# Editing a helical minibinder against a Rosistilla polyhydroxyalkanoic acid system protein

The starting design is a helical minibinder of 94 residues, set against a polyhydroxyalkanoic acid system protein (PHA_gran_rgn) from Rosistilla. The target sequence may be one domain of that protein.

Target: MPKVNSQVTNTLGKEKAKEKLDYMAERMERDYGDKVKNMQRVWEEDTLTISFEAMGFKIKSLLSVSEDVVDVESQLPLAAMPFKGMVQTRMVDTLQKMLS

Starting design: SEELEMVLEEYKKYTDEDKKILLDEMRKVKFPNAKRIIELVKELLDGEITEEEYKELDKLTEKAPEEFKKAVFNAFDKINKRIKKRNGKKKKKN

Co-folded model of the target and the binder:
């Protein structure tokens, strides 16, 4: 499955950023339940893995948190890859606001 | 590129009606570059798109308004439900 990589500046430090990402994942489960199915989130050290079904696609993202950046690796289905820029822009904008 | 080759192979699963659904949803939204995006997607679905056009499509859609992004996502939702029904005919479910 093809991968799309993004990086977002983190001004909050590792621990605070992890708290905000966990809160974001919890809100996605709560607020978008009718649009997002089978959402799971798993922490492994400083990496958050989020997987869910939306738009009829299975989507998986790994967010690796560091003191100065958050690295995002998203796995998109092949049919969505020509439009990956639309997905990346929305995600990056959301993360940028959260981590500032 | 390998990505484009895999993408083109994936779109071979689309029927003419699936392709029409995607194009029709995109046509609902008017904005600068909409005509160019639709042209590029037609080339993509027909397997005629070049590597340079593929890169152009990504850049243009990155800047598309939110309404257009929603239209594309809605189209994929419809298409994927149709594909799921075709592939699940032995199970008769969702």
């Amino acid at each position: 499955m093809p991968k799309v990589n993004s990086q977002v500046t983190n001004t909050l430090g590792k621990e605070k950023a992890k708290e905000k990402l966990d809160y974001m994942a919890e809100r996605m489960e709560r607020d978008y339940g009718d649009k997002v199915k089978n959402m799971q989130r798993v922490w492994e050290e400083d990496t958050l893995t989020i997987s869910f079904e939306a738009m009829g696609f299975k989507i998986k993202s790994l967010l690796s948190v560091s003191e100065d950046v958050v690295d995002v690796e998203s796995q998109l289905p092949l049919a969505a890859m020509p439009f990956k820029g639309m997905v990346q822009t929305r995600m990056v904008d959301t993360l940028q606001k959260m981590l500032s | 590129s390998e990505e484009l080759e895999m993408v083109l192979e994936e779109y071979k699963k689309y029927t003419d009606e699936d392709k029409k659904i995607l194009l029709d949803e995109m046509r609902k939204v008017k904005f600068p570059n909409a005509k160019r995006i639709i042209e590029l997607v037609k080339e993509l679905l027909d397997g005629e798109i070049t590597e340079e056009e593929y890169k152009e499509l990504d850049k243009l859609t990155e800047k598309a308004p939110e309404e257009f992004k929603k239209a594309v996502f809605n189209a994929f939702d419809k298409i994927n439900k149709r594909i799921k029904k075709r592939n699940g005919k032995k199970k008769k479910k969702n």

All structures and binding outcomes here come from computer prediction, and none has been measured in an experiment.

The binder sits around a mostly hydrophobic stretch of the target, from Leu78 to Val87. Binder helix 1 covers the target's Leu78, Ala79, Met81 and Pro82, while helices 3 and 4 gather around Pro82 through Met86. Helix 5 runs across the target's Phe83, Met86 and Val87 and on to Met55, Gly56 and Phe57. Salt bridges join binder Glu3 to target Lys84 and binder Glu66 to target Arg90.

Each mutant is made from, and compared with, the best design so far, which I call the working design.

## Mutant 1: T61I

T61I ranks about level with the starting design. Binder Thr61, in helix 4, lies against the target's Phe83 and Met86. Isoleucine keeps both, replaces the hydroxyl with more hydrocarbon and also reaches Gly85. Meanwhile, binder Asp58 loses target Lys84, and binder Phe73 loses target Val87, so the gain and the losses may cancel. The edit is not kept.

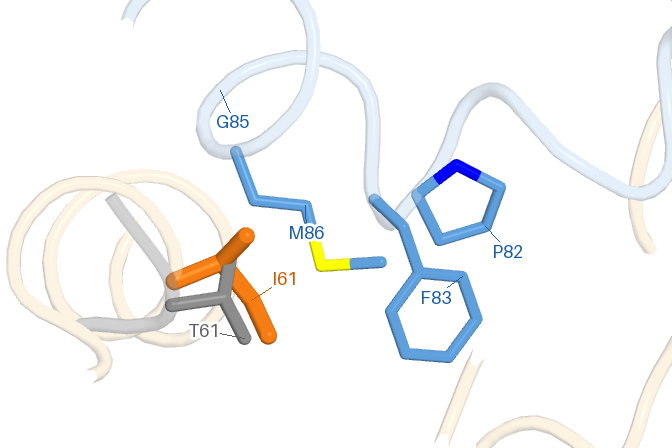
T61I beside target Pro82, Phe83, Gly85 and Met86, with the old side chain in gray, the new one in orange and the target's residues in blue. Dashes in these pictures mark polar contacts in a single prediction; some don't hold up in repeat predictions, and the text doesn't count them.

## Mutant 2: K70F

K70F is predicted to bind far more weakly. Binder Lys70, in helix 5, only grazes the target's Arg90. With phenylalanine there, the binder cannot be placed on the target with any confidence, so there are no new contacts to explain the drop. The starting design remains the working design.

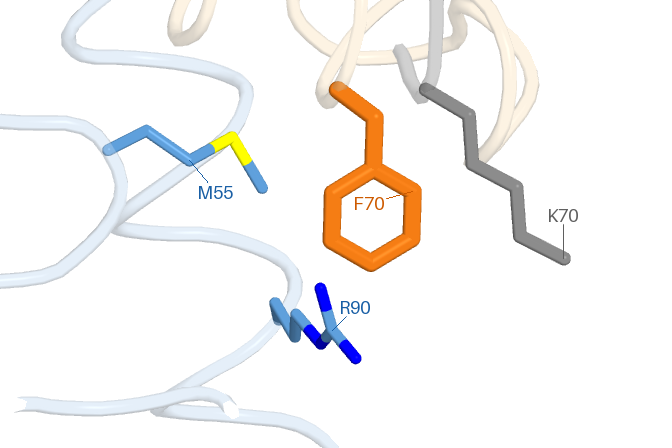
K70F with target Met55 and Arg90.

## Mutant 3: K69M

With K69M, the binder ranks higher. Lys69, in helix 5, touches the target's Met86, and methionine extends that contact to Val87 and Arg90. It is flexible like lysine but uncharged, which probably suits this greasy surface better.

Elsewhere, binder Met26 picks up target Phe83 and binder Phe76 picks up target Ala80, although binder Thr61 slips off target Met86. K69M is carried forward.

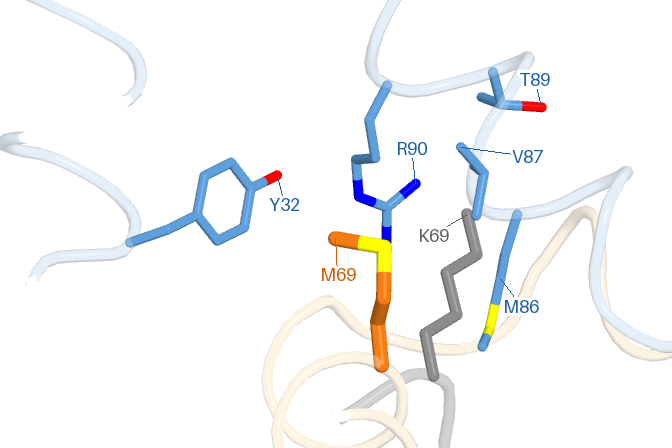
K69M among target Tyr32, Met86, Val87, Thr89 and Arg90.

## Mutant 4: T61I

Added on top of K69M, T61I is predicted to bind more tightly. In this background, binder Thr61 only brushes the target's Pro82, Phe83, Gly85 and Met86, whereas isoleucine sits firmly against the last three.

The same edit made no difference in mutant 1, where threonine was already well seated. A reasonable inference is that Met69 shifts the fit and leaves slack that the larger side chain takes up. The working design becomes T61I/K69M.

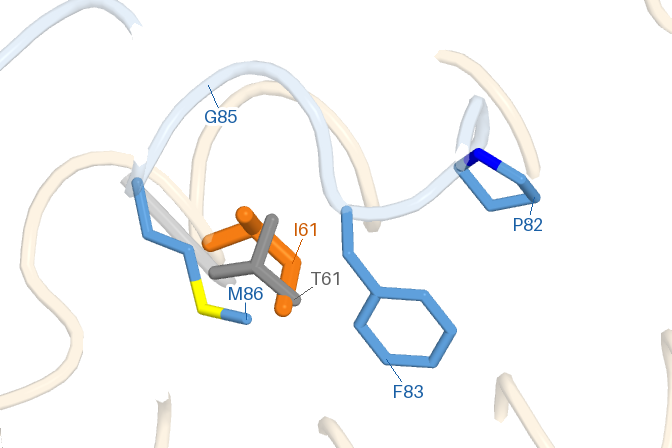
T61I next to target Pro82, Phe83, Gly85 and Met86.

## Mutant 5: E62V

E62V leaves the ranking essentially unchanged. Binder Glu62, in helix 4, rests on the target's Gly85, and valine does the same. Glycine has no side chain to pair with a charge or to bury, which may be why either residue serves. Binder Asn80 gains a contact with target Gly56, to no evident benefit, and Glu62 stays.

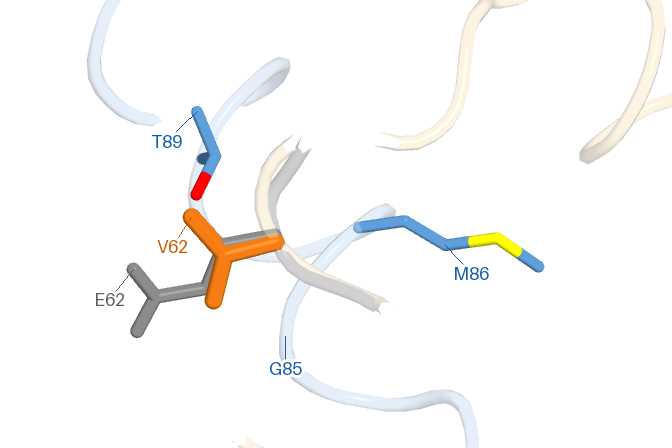
E62V near target Gly85, Met86 and Thr89.

## Mutant 6: K70F

On the T61I/K69M background, K70F ranks higher. Binder Lys70 has no consistent partner here, while phenylalanine lies against the target's Tyr32 and Lys35. An aromatic ring can pair well with both a tyrosine ring and the hydrocarbon part of a lysine. Binder Glu66 also gains packing and a hydrogen bond with Tyr32, though binder Asn80 loses its hydrogen bond to the backbone of target Met55.

This is a sharp reversal of mutant 2. Perhaps the edits at 61 and 69 steady the binder enough for the ring to find this patch, but their separate roles are untested. The working design is now T61I/K69M/K70F.

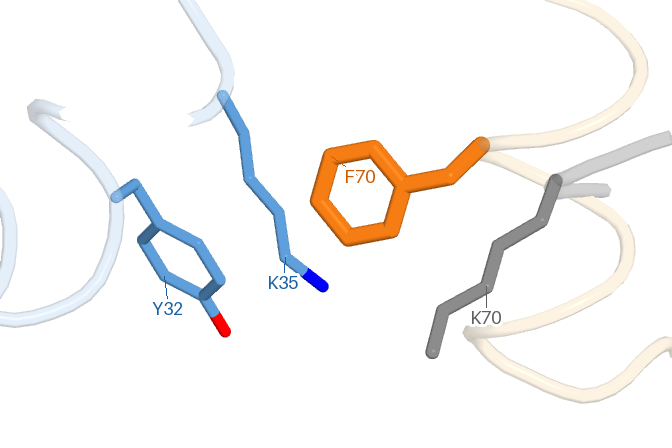
K70F with target Tyr32 and Lys35.

## Mutant 7: E10A

Predicted binding holds about steady with E10A. Binder Glu10, in helix 1, lies across the target's Leu78 and Ala79, and alanine keeps only Leu78. Neither partner is charged, so the carboxylate probably contributes little, and the lost contact appears dispensable. The working design keeps Glu10.

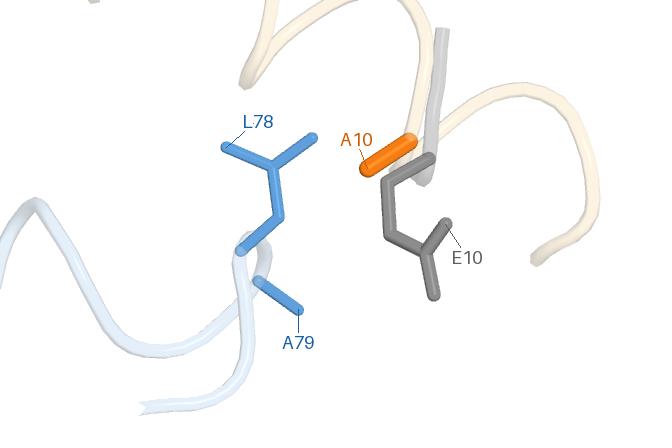
E10A beside target Leu78 and Ala79.

## Mutant 8: F76W

F76W is predicted to bind more weakly. Binder Phe76, in helix 5, nestles among the target's Met55, Ala79, Ala80 and Phe83. Tryptophan loses Ala79 despite being larger, and binder Met26 comes away from target Phe83. The likely reading is that phenylalanine already fills this space and the indole disturbs the fit around it. Phe76 is retained.

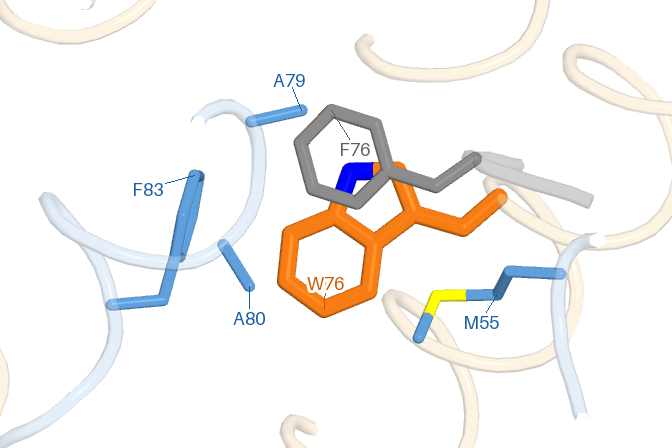
F76W among target Met55, Ala79, Ala80 and Phe83.

## Mutant 9: L22E

L22E ranks far lower. Binder Leu22, in helix 2, makes only glancing contact with the target's Phe83, and the glutamate variant yields no reliable bound structure.

So slight a contact cannot account for the drop by itself. The edit may put a charge into the hydrophobic surroundings of Phe83, or upset the packing of the binder's own helices. It is discarded.

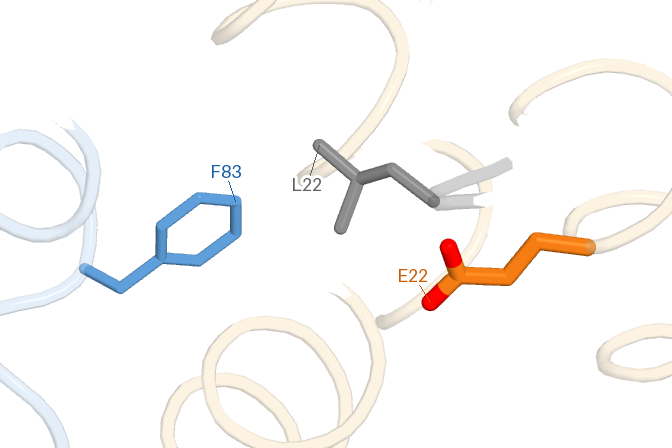
L22E laid onto the earlier design's pose, with target Phe83.

## Mutant 10: E66Q

E66Q ranks neither higher nor lower. Binder Glu66, in helix 5, lies against the target's Tyr32 and hydrogen bonds to it, and glutamine preserves both interactions. At this stage, the position seems to work through shape and hydrogen bonding, with no need for a negative charge. Glu66 stays.

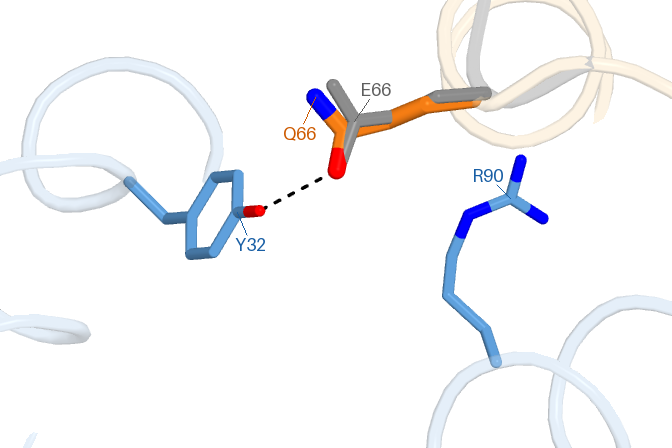
E66Q with target Tyr32 and Arg90.

## Mutant 11: E10Y

With E10Y, the design is predicted to bind more weakly. Tyrosine touches the same target residues as binder Glu10, Leu78 and Ala79, so its bulk brings no new partner. Farther away, binder Met26 loses target Phe83, binder Glu66 loses its packing on target Tyr32, and binder Phe73 loses target Val87.

Since alanine is tolerated here, the trouble is plausibly excess size, with the ring nudging the whole binder out of position. The edit is dropped.

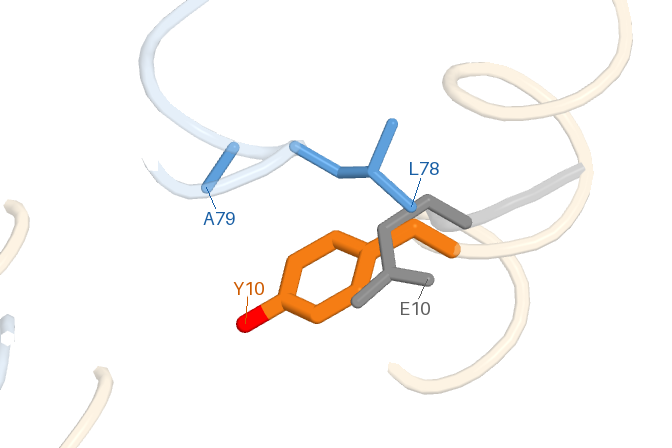
E10Y beside target Leu78 and Ala79.

## Mutant 12: L44F

L44F makes no real difference to the ranking. Binder Leu44, in helix 3, touches the target's Pro82, and so does phenylalanine. Either hydrophobic side chain appears to cover the proline adequately, and the larger one finds nothing further. Leu44 remains.

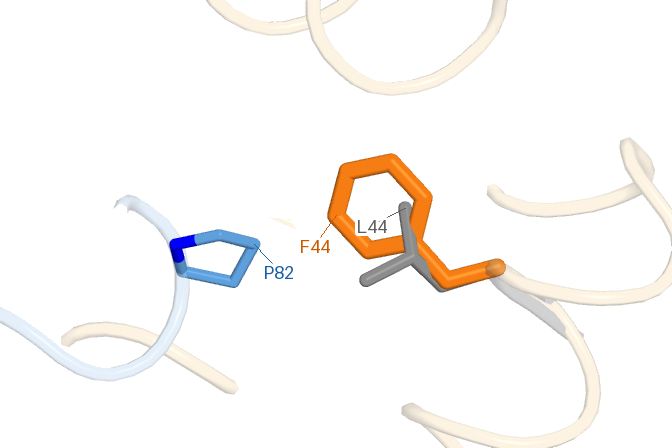
L44F next to target Pro82.

## Mutant 13: M69F

M69F ranks lower. In the working design, binder Met69 contacts the target's Met86 and Val87. Phenylalanine keeps these and adds Arg90, but binder Met26 again loses target Phe83.

A longer list of neighbors does not guarantee a better fit. With methionine outranking both lysine and phenylalanine, this spot seems to favor a side chain that is hydrophobic and also flexible. Met69 is kept.

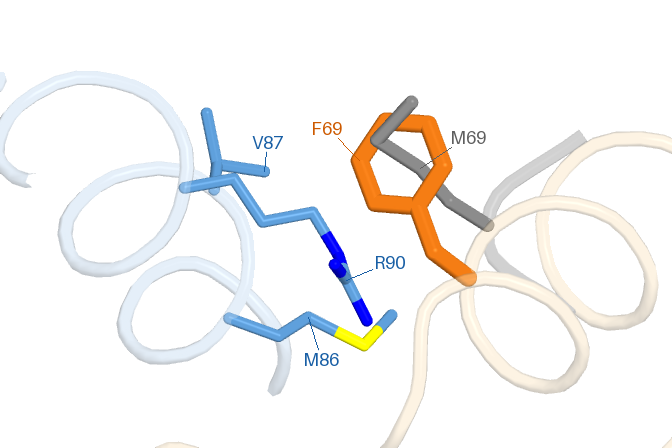
M69F with target Met86, Val87 and Arg90.

## Mutant 14: F68L

F68L is predicted to bind about as tightly as the working design. Binder Phe68, in helix 5, touches the target's Phe83 and Met86, while leucine reaches only Met86. Other binder residues also surround Phe83, which may make this contact redundant. The edit is not adopted.

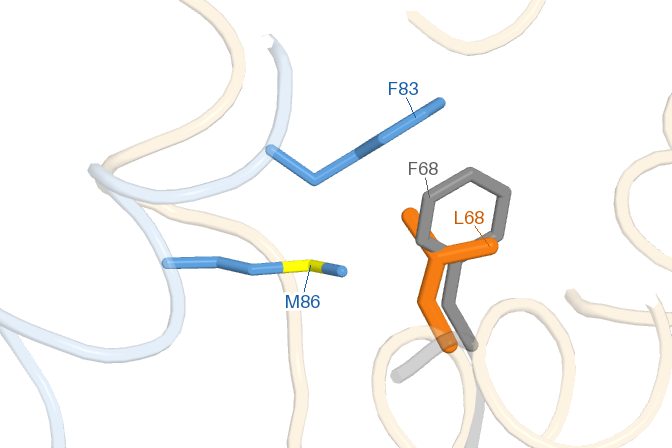
F68L beside target Phe83 and Met86.

## Mutant 15: P65Q

The ranking stays about where it is with P65Q. Binder Pro65, in the loop before helix 5, just skims the target's Arg90, and glutamine does no more, despite its capacity for hydrogen bonding. Binder Met69 loses target Val87 without an apparent penalty. Pro65 looks peripheral to the interface and is left in place.

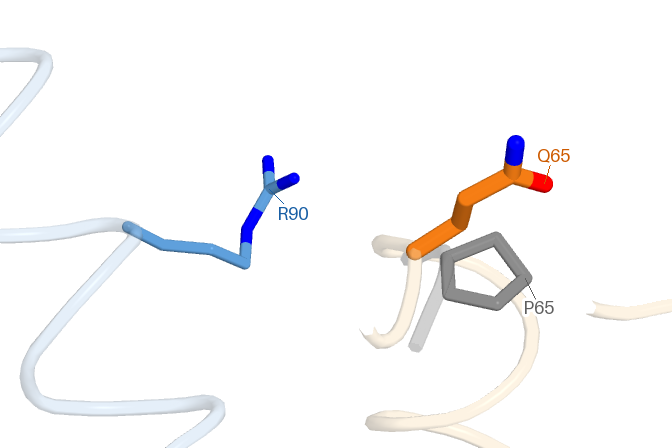
P65Q near target Arg90.

## Mutant 16: F68W

F68W ranks on a par with the working design. Tryptophan keeps the contacts of binder Phe68 with the target's Phe83 and Met86, and binder Phe73 gains Met86. Leucine, phenylalanine and tryptophan all fare alike, so position 68 apparently accommodates hydrophobic side chains of quite different sizes. Phe68 stays.

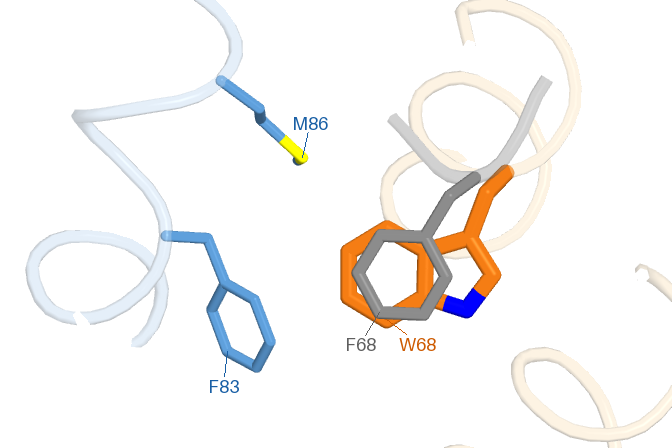
F68W beside target Phe83 and Met86.

## Mutant 17: F70L

F70L brings no appreciable change in predicted binding. Binder Phe70 lies against the target's Tyr32 and Lys35, whereas leucine only brushes Lys35.

That qualifies the reading of mutant 6, because the ring's contacts can go at little cost. The benefit in this background may come more from replacing lysine with an uncharged residue near target Lys35 and Arg90, though the contacts do not settle it. Phe70 is retained.

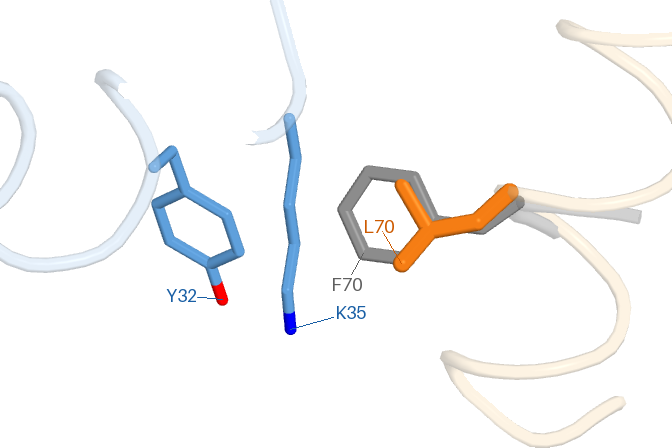
F70L with target Tyr32 and Lys35.

## Mutant 18: N80Q

N80Q is predicted to bind more tightly. Binder Asn80, in helix 5, touches the target's Gly56 and hydrogen bonds to its backbone. Glutamine gives up that bond but contacts both Gly56 and Phe57. Its extra methylene probably lets it lie against the aromatic residue more comfortably. N80Q is carried forward.

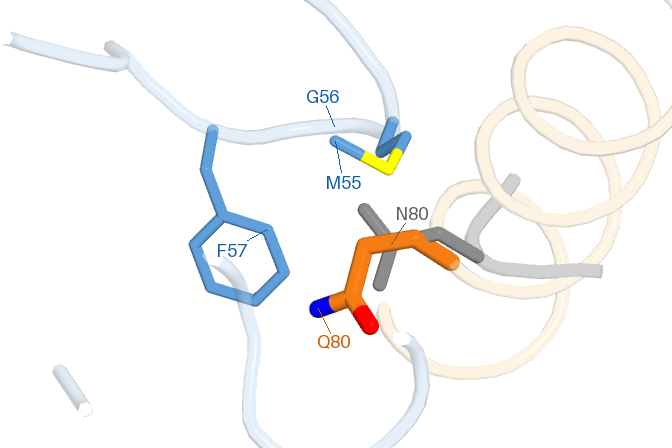
N80Q with target Met55, Gly56 and Phe57.

## The best design

The best design overall is T61I/K69M/K70F/N80Q. It ranks far higher than the starting design, and its interface is predicted with confidence.

Final design: SEELEMVLEEYKKYTDEDKKILLDEMRKVKFPNAKRIIELVKELLDGEITEEEYKELDKLIEKAPEEFMFAVFNAFDKIQKRIKKRNGKKKKKN

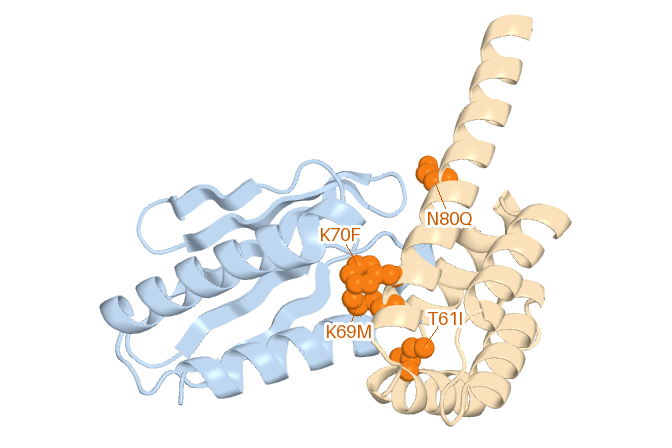
The whole final complex, with the target in pale blue, the binder in pale orange and the side chains that differ from the start as orange spheres.

## What this target wants from a binder

The predictions favor a close hydrophobic fit around the target's Phe83, Met86 and Val87. Binder positions 61, 69 and 76 stand out, with isoleucine at 61 once Met69 is present, flexible methionine at 69, and phenylalanine at 76, which also spans target Met55, Ala79 and Ala80. Binder Met26, Val41, Val72 and Phe73 complete this surface, although they were never varied.

At the edges, the predictions favor glutamine at binder position 80, against target Gly56 and Phe57. They also favor phenylalanine or leucine at 70, near target Lys35, with the caveat that phenylalanine helps only after the edits at 61 and 69. Binder positions 44, 62, 65, 66 and 68 accept the substitutions tried, without gain.

The things to avoid are glutamate in place of binder Leu22 and extra bulk such as Tyr10, Phe69 or Trp76. Each of those bulky variants separates binder Met26 from target Phe83, which suggests that the predictions favor an undisturbed fit around that residue over larger side chains.